A phenylalanine on a loop, its ring within reach of a binder, marked this site on corrinoid adenosyltransferase from Candidatus Berkelbacteria. Beside it lay a helical surface carrying both acidic and basic side chains. The starting design was a three-helix minibinder of 66 residues. All structures, and all verdicts on whether a change strengthened, weakened or maintained binding, came from computation rather than measurement.

Target: MPIYTKKGDRGETGLPGGRRFVKTEVVFECLGALDQVNATIGLAVSTINKKTERELISFLVQLQSDLLSIGSLIAADKPSDNSPILAALGRKVTRMEIQIDDWDSKLPELKNFILPGGSQSASIMHLARVSTRQAERTFHRLPIKTHLEPVAVFLNRLSDFFFQCARYLNLRSRIADSIWRISDNLS

Starting design: SRLSEAEQAILIARLAIEKIRANGEGGTARGKRIVRELRRRIPQVEKNPNSKRARRRLRRVWWRAQ

Co-folded model of the target and the binder:
Amino acid sequence: MPIYTKKGDRGETGLPGGRRFVKTEVVFECLGALDQVNATIGLAVSTINKKTERELISFLVQLQSDLLSIGSLIAADKPSDNSPILAALGRKVTRMEIQIDDWDSKLPELKNFILPGGSQSASIMHLARVSTRQAERTFHRLPIKTHLEPVAVFLNRLSDFFFQCARYLNLRSRIADSIWRISDNLS
Amino acid sequence: SRLSEAEQAILIARLAIEKIRANGEGGTARGKRIVRELRRRIPQVEKNPNSKRARRRLRRVWWRAQ
């Protein structure tokens, strides 16, 4: 039995509803963007030191699970208030904020933009950051999202988390962030 | 170039606003909030260019635009 179906080949998915083709395209753009974030986290995890970063890796894997839960909320034909899933996302936002603040206290103050990069894991985390921004942009194009405000907050914080995580990973690798020198660009 | 710390912070904040617009994020809740906060804090640095506190508050907003 083939794993693929020919129904999807013609841009027909399976999402029911009236004006579903336009909504379906935006939904699948958002689901695809979320899938890319998830895969990028998986790649980042594969490059992170398992002996020294066990807690970070565990949290990143939890975020991968949260992204799947968000995908299921978005894919649902009829929006519903899934309070347990939404409450869990709220707790993850709080945990991300705590981690961001902890890293901020240990990292040098940024007086300029940085050039994304450094260690392999930090570079991949920057890819996760920008992929999250794309997922957020596609999410805001969804037609009914007021009951999913916790998802918007989660995606917003997740990109901040990946930025600071990349800086943390460079610190752990003893690689300085590359500073964009605005003065050099004004001469 | 010999930009003061205040001038540099303000210039980067203005570039952050343009980056949000150019990246298509100006219509998102995140982008709108960041732009609003940057526009509020730029005058605070302009009024008090020697204030490290005002510069720090502005910088904490614009790194989120990255």

Residues numbered above 100, including that phenylalanine, F113, belong to the target, and all others to the binder. Each trial was built on the current lead and compared with it.

Trial 1, R59H/W62A, was predicted to be advantageous and became the current lead. In helix 3, H59 stayed against the target's K111 but gave up arginine's salt bridge to E109. W62 had lain across K111, N112 and F113, whereas alanine only grazed F113. Elsewhere, R64 gained a hydrogen bond to N156. The lost contacts do not explain the gain, though they suggest that neither the salt bridge nor the large ring was essential.

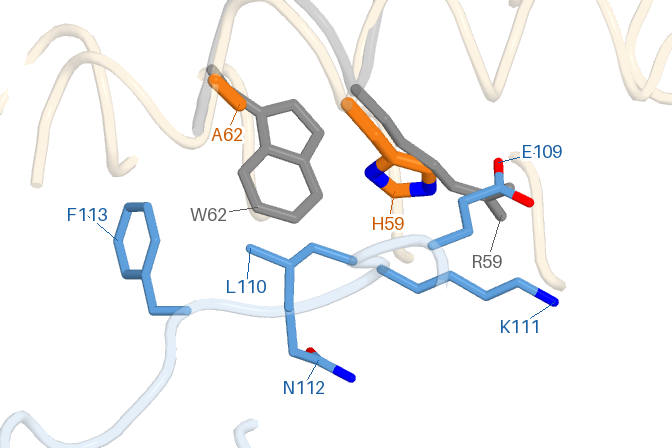
R59H/W62A beside the target's E109 to F113, with old side chains in gray, new ones in orange and target residues in blue. Dashes in these pictures mark polar contacts in a single prediction; the text follows the consensus of the predictions, so the two can differ.

Trial 2, G24A/W63R, came out far behind in the prediction and was dropped. No reliable binding arrangement emerged. The loop residue G24 had only brushed R137, but W63 in helix 3 had rested against L110, D160, F163 and Q164. Arginine probably could not replace a broad aromatic ring on this partly hydrophobic patch, although the loss of glycine's flexibility may also have mattered.

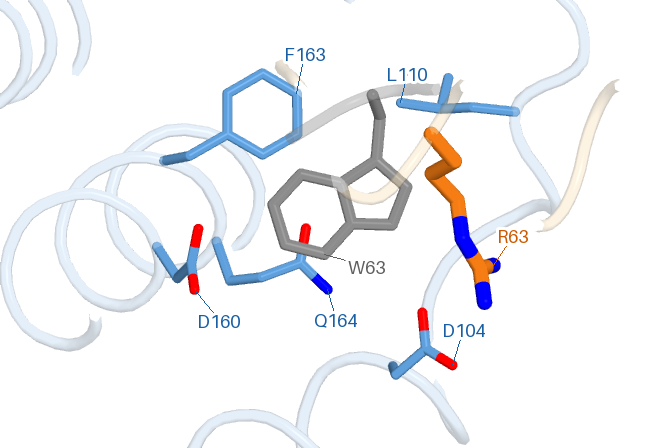
W63R with the target's D104, L110, D160, F163 and Q164.

In trial 3, A29L was expected to help and was kept. Alanine in helix 2 had scarcely reached H140, while leucine settled against the target's A152 and V153. The neighboring R30 lost its hydrogen bond to S159 but stayed in contact. As the only change, leucine earned the credit, probably by covering a nonpolar patch that alanine was too short to reach.

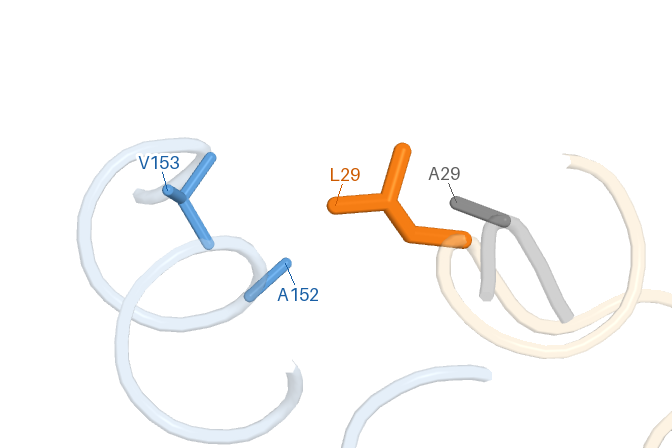
A29L with the target's A152 and V153.

Trial 4, I12L/K19R, was predicted to stabilize the complex and was carried forward. Both positions lie in helix 1. I12 had contacted F113, W180 and I182, and L12 lay against N112 and F113. K19 had sat near the like-charged R133, whereas R19 leaned on F113. L15 also reached that ring as A16 left it. A better fit around F113 or relief of repulsion could explain the result, but the two changes were not separated.

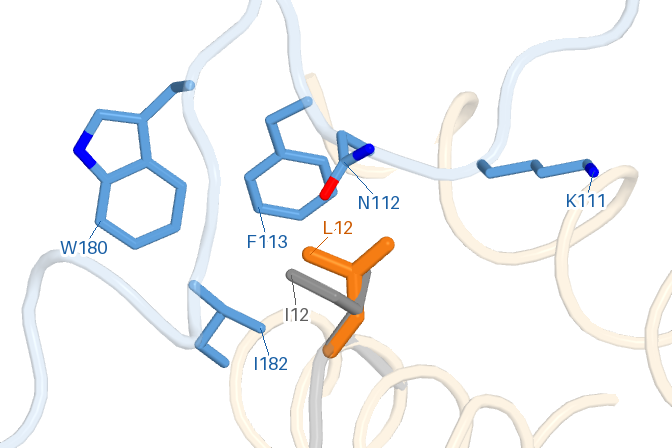
I12L with the target's K111, N112, F113, W180 and I182.

Trial 5, L3A/R19Q, was expected to hurt and was set aside. L3, near the binder's N-terminus, had lightly touched S183 and L186, and alanine made no lasting contact. Q19 retained little of arginine's contact with F113. Farther away, A65 gained a backbone hydrogen bond to R133, but R30 lost its hydrogen bonds to N156 and its salt bridge to D160. Arginine's flat guanidinium group may suit the ring better than glutamine or lysine does, though the other losses could also account for the result.

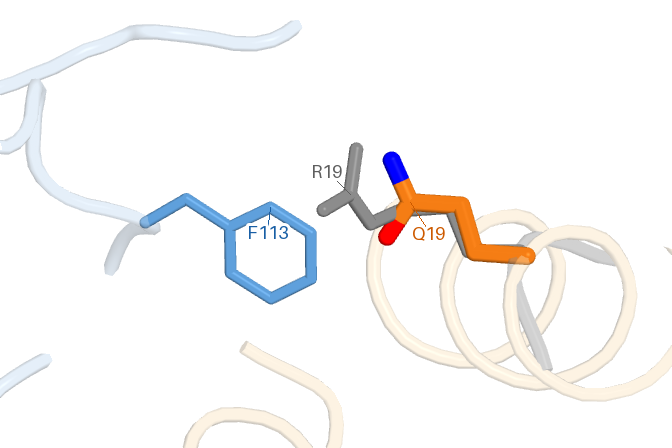
R19Q with the target's F113.

Trial 6, Q8R/R30K, came out ahead in the prediction and became the current lead. In helix 1, Q8 had only skimmed I182 and S183, while R8 formed a hydrogen bond to N112 despite the nearby positive charge of R181. In helix 2, K30 kept the salt bridge to D160 and a hydrogen bond to N156, added a backbone hydrogen bond to E136, and no longer showed a like-charge pairing with R133. A65 gained a backbone hydrogen bond to R133, while R64 lost its hydrogen bonds to R133 and N156. Lysine's smaller head group may fit more easily among these charges, but either change could have driven the gain.

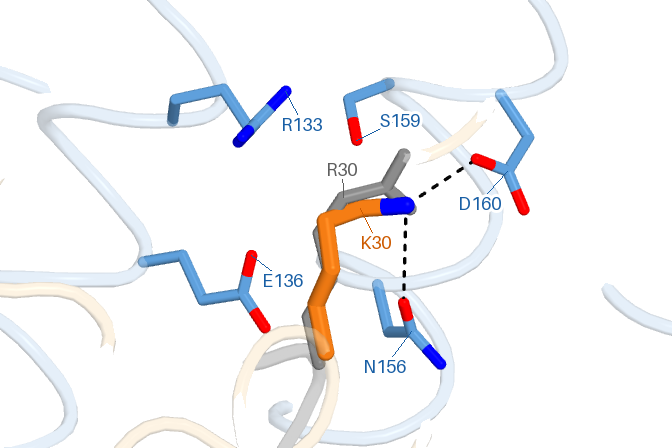
R30K with the target's R133, E136, N156, S159 and D160.

Trial 7, R8Y/E25W, was predicted to be severely damaging and was discarded. Y8 kept a hydrogen bond to N112 and added contacts with I182. In the loop after helix 1, W25 lay against R133 and R137 but could not reproduce glutamate's salt bridges to them. K30 also lost a hydrogen bond to N156. Removing the acid from between two target arginines seemed the likelier cause.

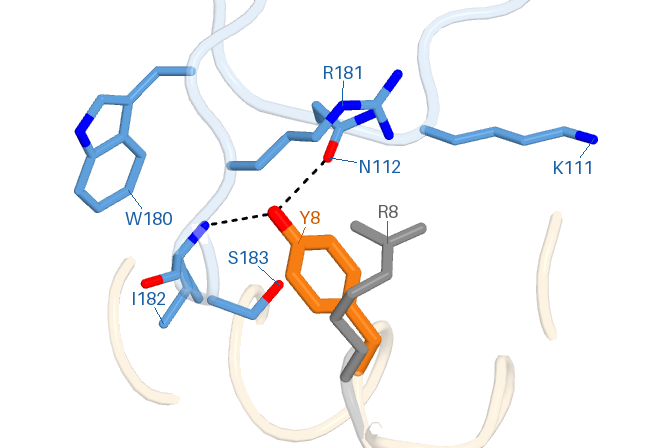
R8Y with the target's K111, N112 and W180 to S183.

Trial 8, L11A/Q66V, fell far behind in the prediction and was not kept. The complex could not be modelled with confidence. L11 in helix 1 had covered I182. The C-terminal Q66 had nestled against F113 and F163, hydrogen-bonded to the backbone of I114, and used its own backbone to engage R129 and R133. Alanine offers less hydrophobic surface, and valine is short and branched near the backbone, so either could have undermined the fit.

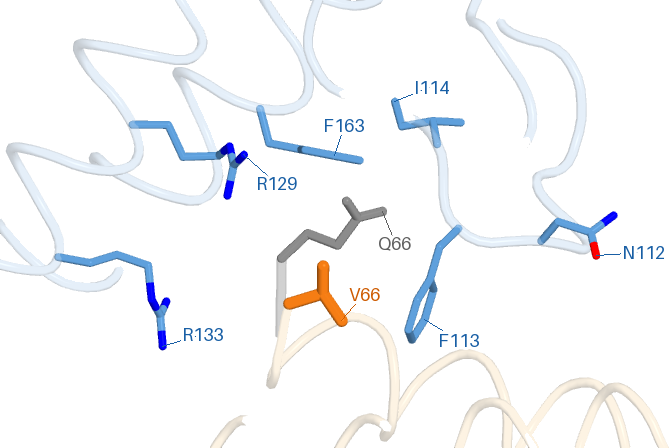
Q66V with the target's N112, F113, I114, R129, R133 and F163.

In trial 9, E18Q/L38R was predicted to destabilize the complex greatly and was rejected. Neither E18 in helix 1 nor L38 in helix 2 had held a steady contact with the target, yet the variant had no dependable placement. The interface did not explain this. A charge replacing leucine may have disturbed the binder's own fold.

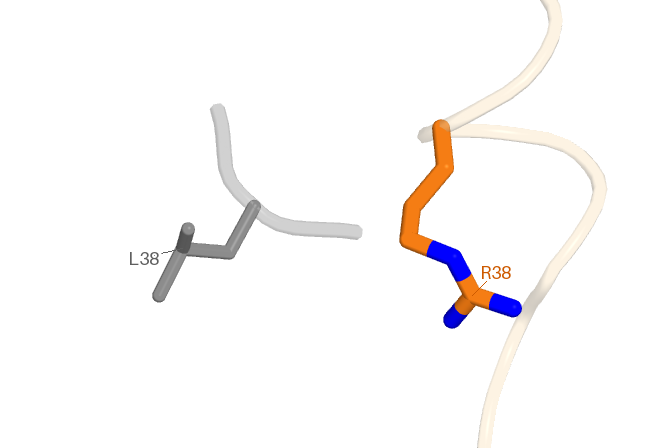
L38R, with the variant laid onto the earlier design's pose and no target residue close enough to draw.

Trial 10, R56S/Q66I, was expected to hurt badly and was dropped. It too gave no trustworthy arrangement. R56 in helix 3 had rested against E109, which serine would struggle to reach. Isoleucine, like valine, put a branched nonpolar side chain in place of Q66. The parallel suggested a poor fit near F113 and F163, although both substitutions had come with a second change.

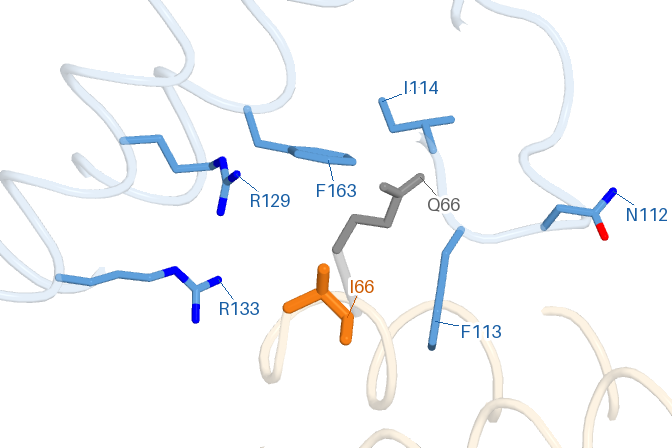
Q66I with the target's N112, F113, I114, R129, R133 and F163.

Trial 11, R8K/G27A, came out behind in the prediction and was set aside. K8 lost the hydrogen bond to N112 and only brushed I182. The loop residue A27 kept glycine's backbone hydrogen bond to H140 and added side-chain contact there, while L15 slipped off F113. Positive charge alone may not suffice at position 8, though alanine could also have strained the loop.

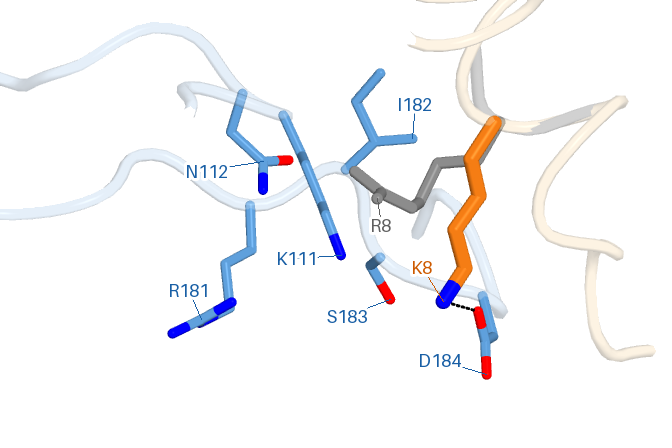
R8K with the target's K111, N112 and R181 to D184.

Trial 12, G26E/R33E/H59Y, was predicted to be advantageous and became the current lead. Loop position 26 made no steady target contact before or after, and Y59 lay against K111 as histidine had. In helix 2, R33 had been close to the like-charged R157, whereas E33 hydrogen-bonded to N156. L29 shifted from A152 to N156, K30 gained a hydrogen bond to the N156 backbone, and R8 formed a salt bridge with D184. The charge reversal offered the clearest explanation, but it was not tested alone.

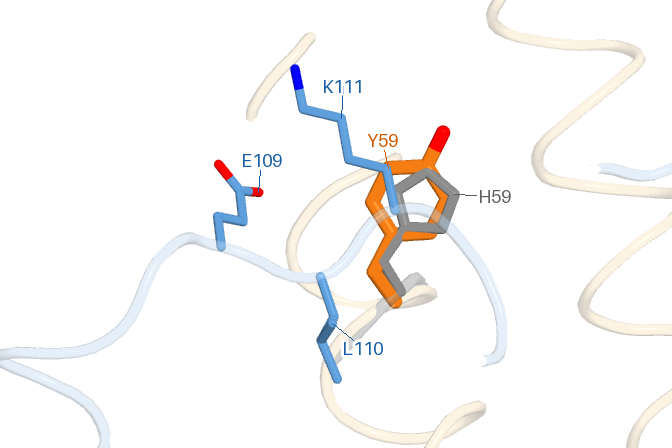
H59Y with the target's E109, L110 and K111.

Trial 13, E25D/R64I, was predicted to be highly damaging and was discarded. D25 preserved the salt bridges to R133 and R137. At the end of helix 3, R64 had supplied a salt bridge to D160 and a hydrogen bond to N156, while isoleucine made only glancing contact with R133 and D160. W63 also lost touch with D160. These losses pointed to position 64, without clearing the shorter acid at 25.

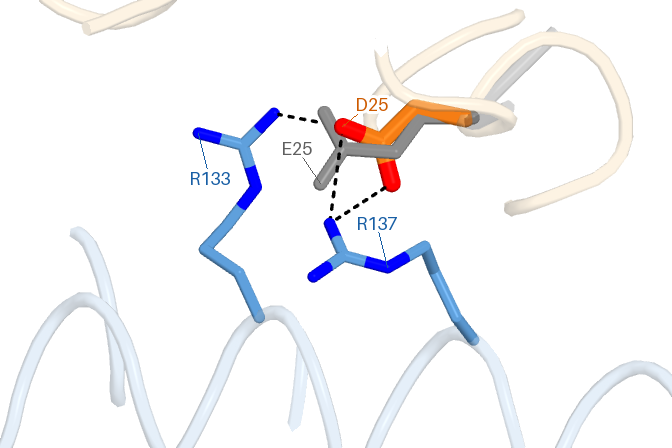
E25D with the target's R133 and R137.

Trial 14, Q66W, was expected to hurt and was not adopted. Tryptophan kept the contact with F113 and the hydrogen bonds to I114 and R129, but lost those links that glutamine had made to F163 and R133. R19 also left F113, and R8 lost its salt bridge to D184. This lone change suggested that the spot suits a slender polar side chain, consistent with the valine and isoleucine trials.

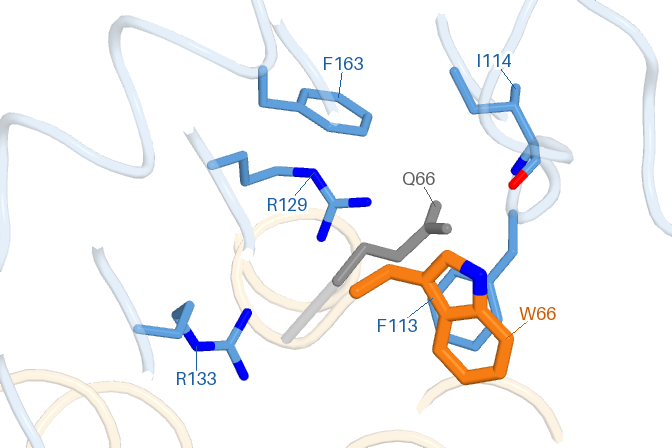
Q66W with the target's F113, I114, R129, R133 and F163.

In trial 15, G27N/R64N came out far behind in the prediction and was dropped. N27 lost the backbone hydrogen bond to H140, and N64 hardly reached R133 or D160. L15 and R19 both left F113, and K30 lost a hydrogen bond to S159. Polar asparagine, like nonpolar isoleucine, lacks the length and charge to pair with D160, which may explain both results, although the altered loop could have contributed here.

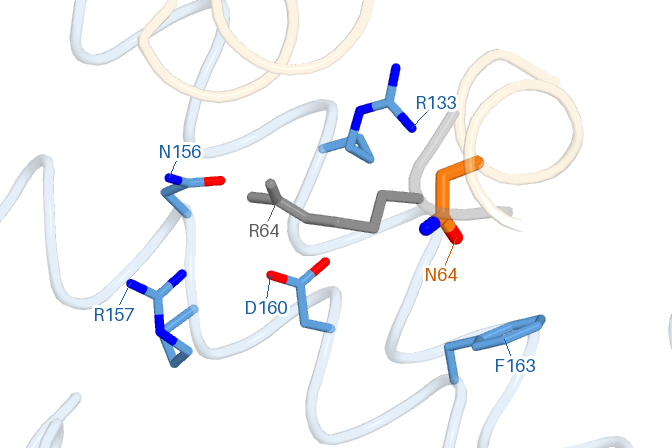
R64N with the target's R133, N156, R157, D160 and F163.

Trial 16, L11I, was predicted to be tolerated, with no clear gain, so the current lead stood. Isoleucine covered I182 as leucine had, although L15 lost contact with F113. The position apparently accepted either hydrophobic shape.

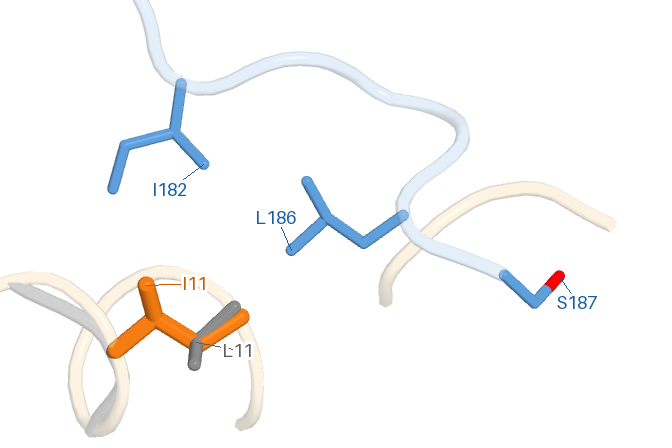
L11I with the target's I182, L186 and S187.

The best design came from trial 12 and was far ahead of the start in the prediction, with a confidently modelled interface. It carried Q8R/I12L/K19R/G26E/A29L/R30K/R33E/R59Y/W62A.

Final design: SRLSEAERAILLARLAIERIRANGEEGTLKGKEIVRELRRRIPQVEKNPNSKRARRRLYRVAWRAQ

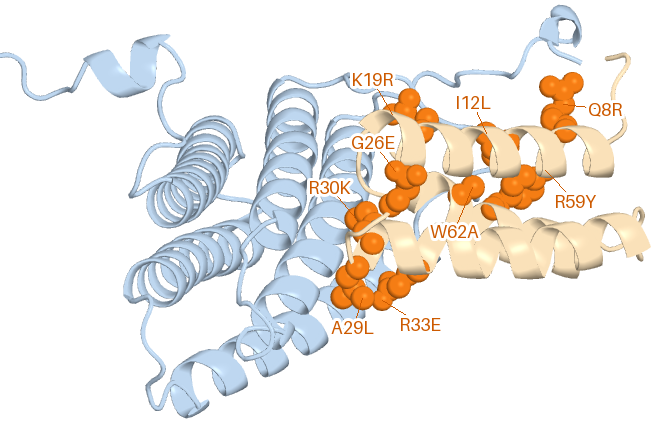
The whole final complex, with the target in pale blue, the binder in pale orange and side chains that differ from the start as orange spheres.

The predictions favored a binder that surrounds the target's F113 with L12, L15, R19 and a slender Q66, and that covers nonpolar patches with leucine or isoleucine at 11 for I182, leucine at 29 for V153, and tryptophan at 63 for L110 and F163. They also favored matched charges: an acid at 25 for R133 and R137, K30 and R64 for D160, R8 for D184, and glutamate in place of arginine at 33, near R157. Glycine at 27 suited the loop beside H140, and position 62 needed no large ring.

The predictions argued against bulky or branched residues at 66, shorter neutral ones at 64, loss of the acid at 25 or the ring at 63, and possibly a charge at 38. Apart from A29L, L11I and Q66W, these preferences were inferred from modelled contacts and from changes made in combination.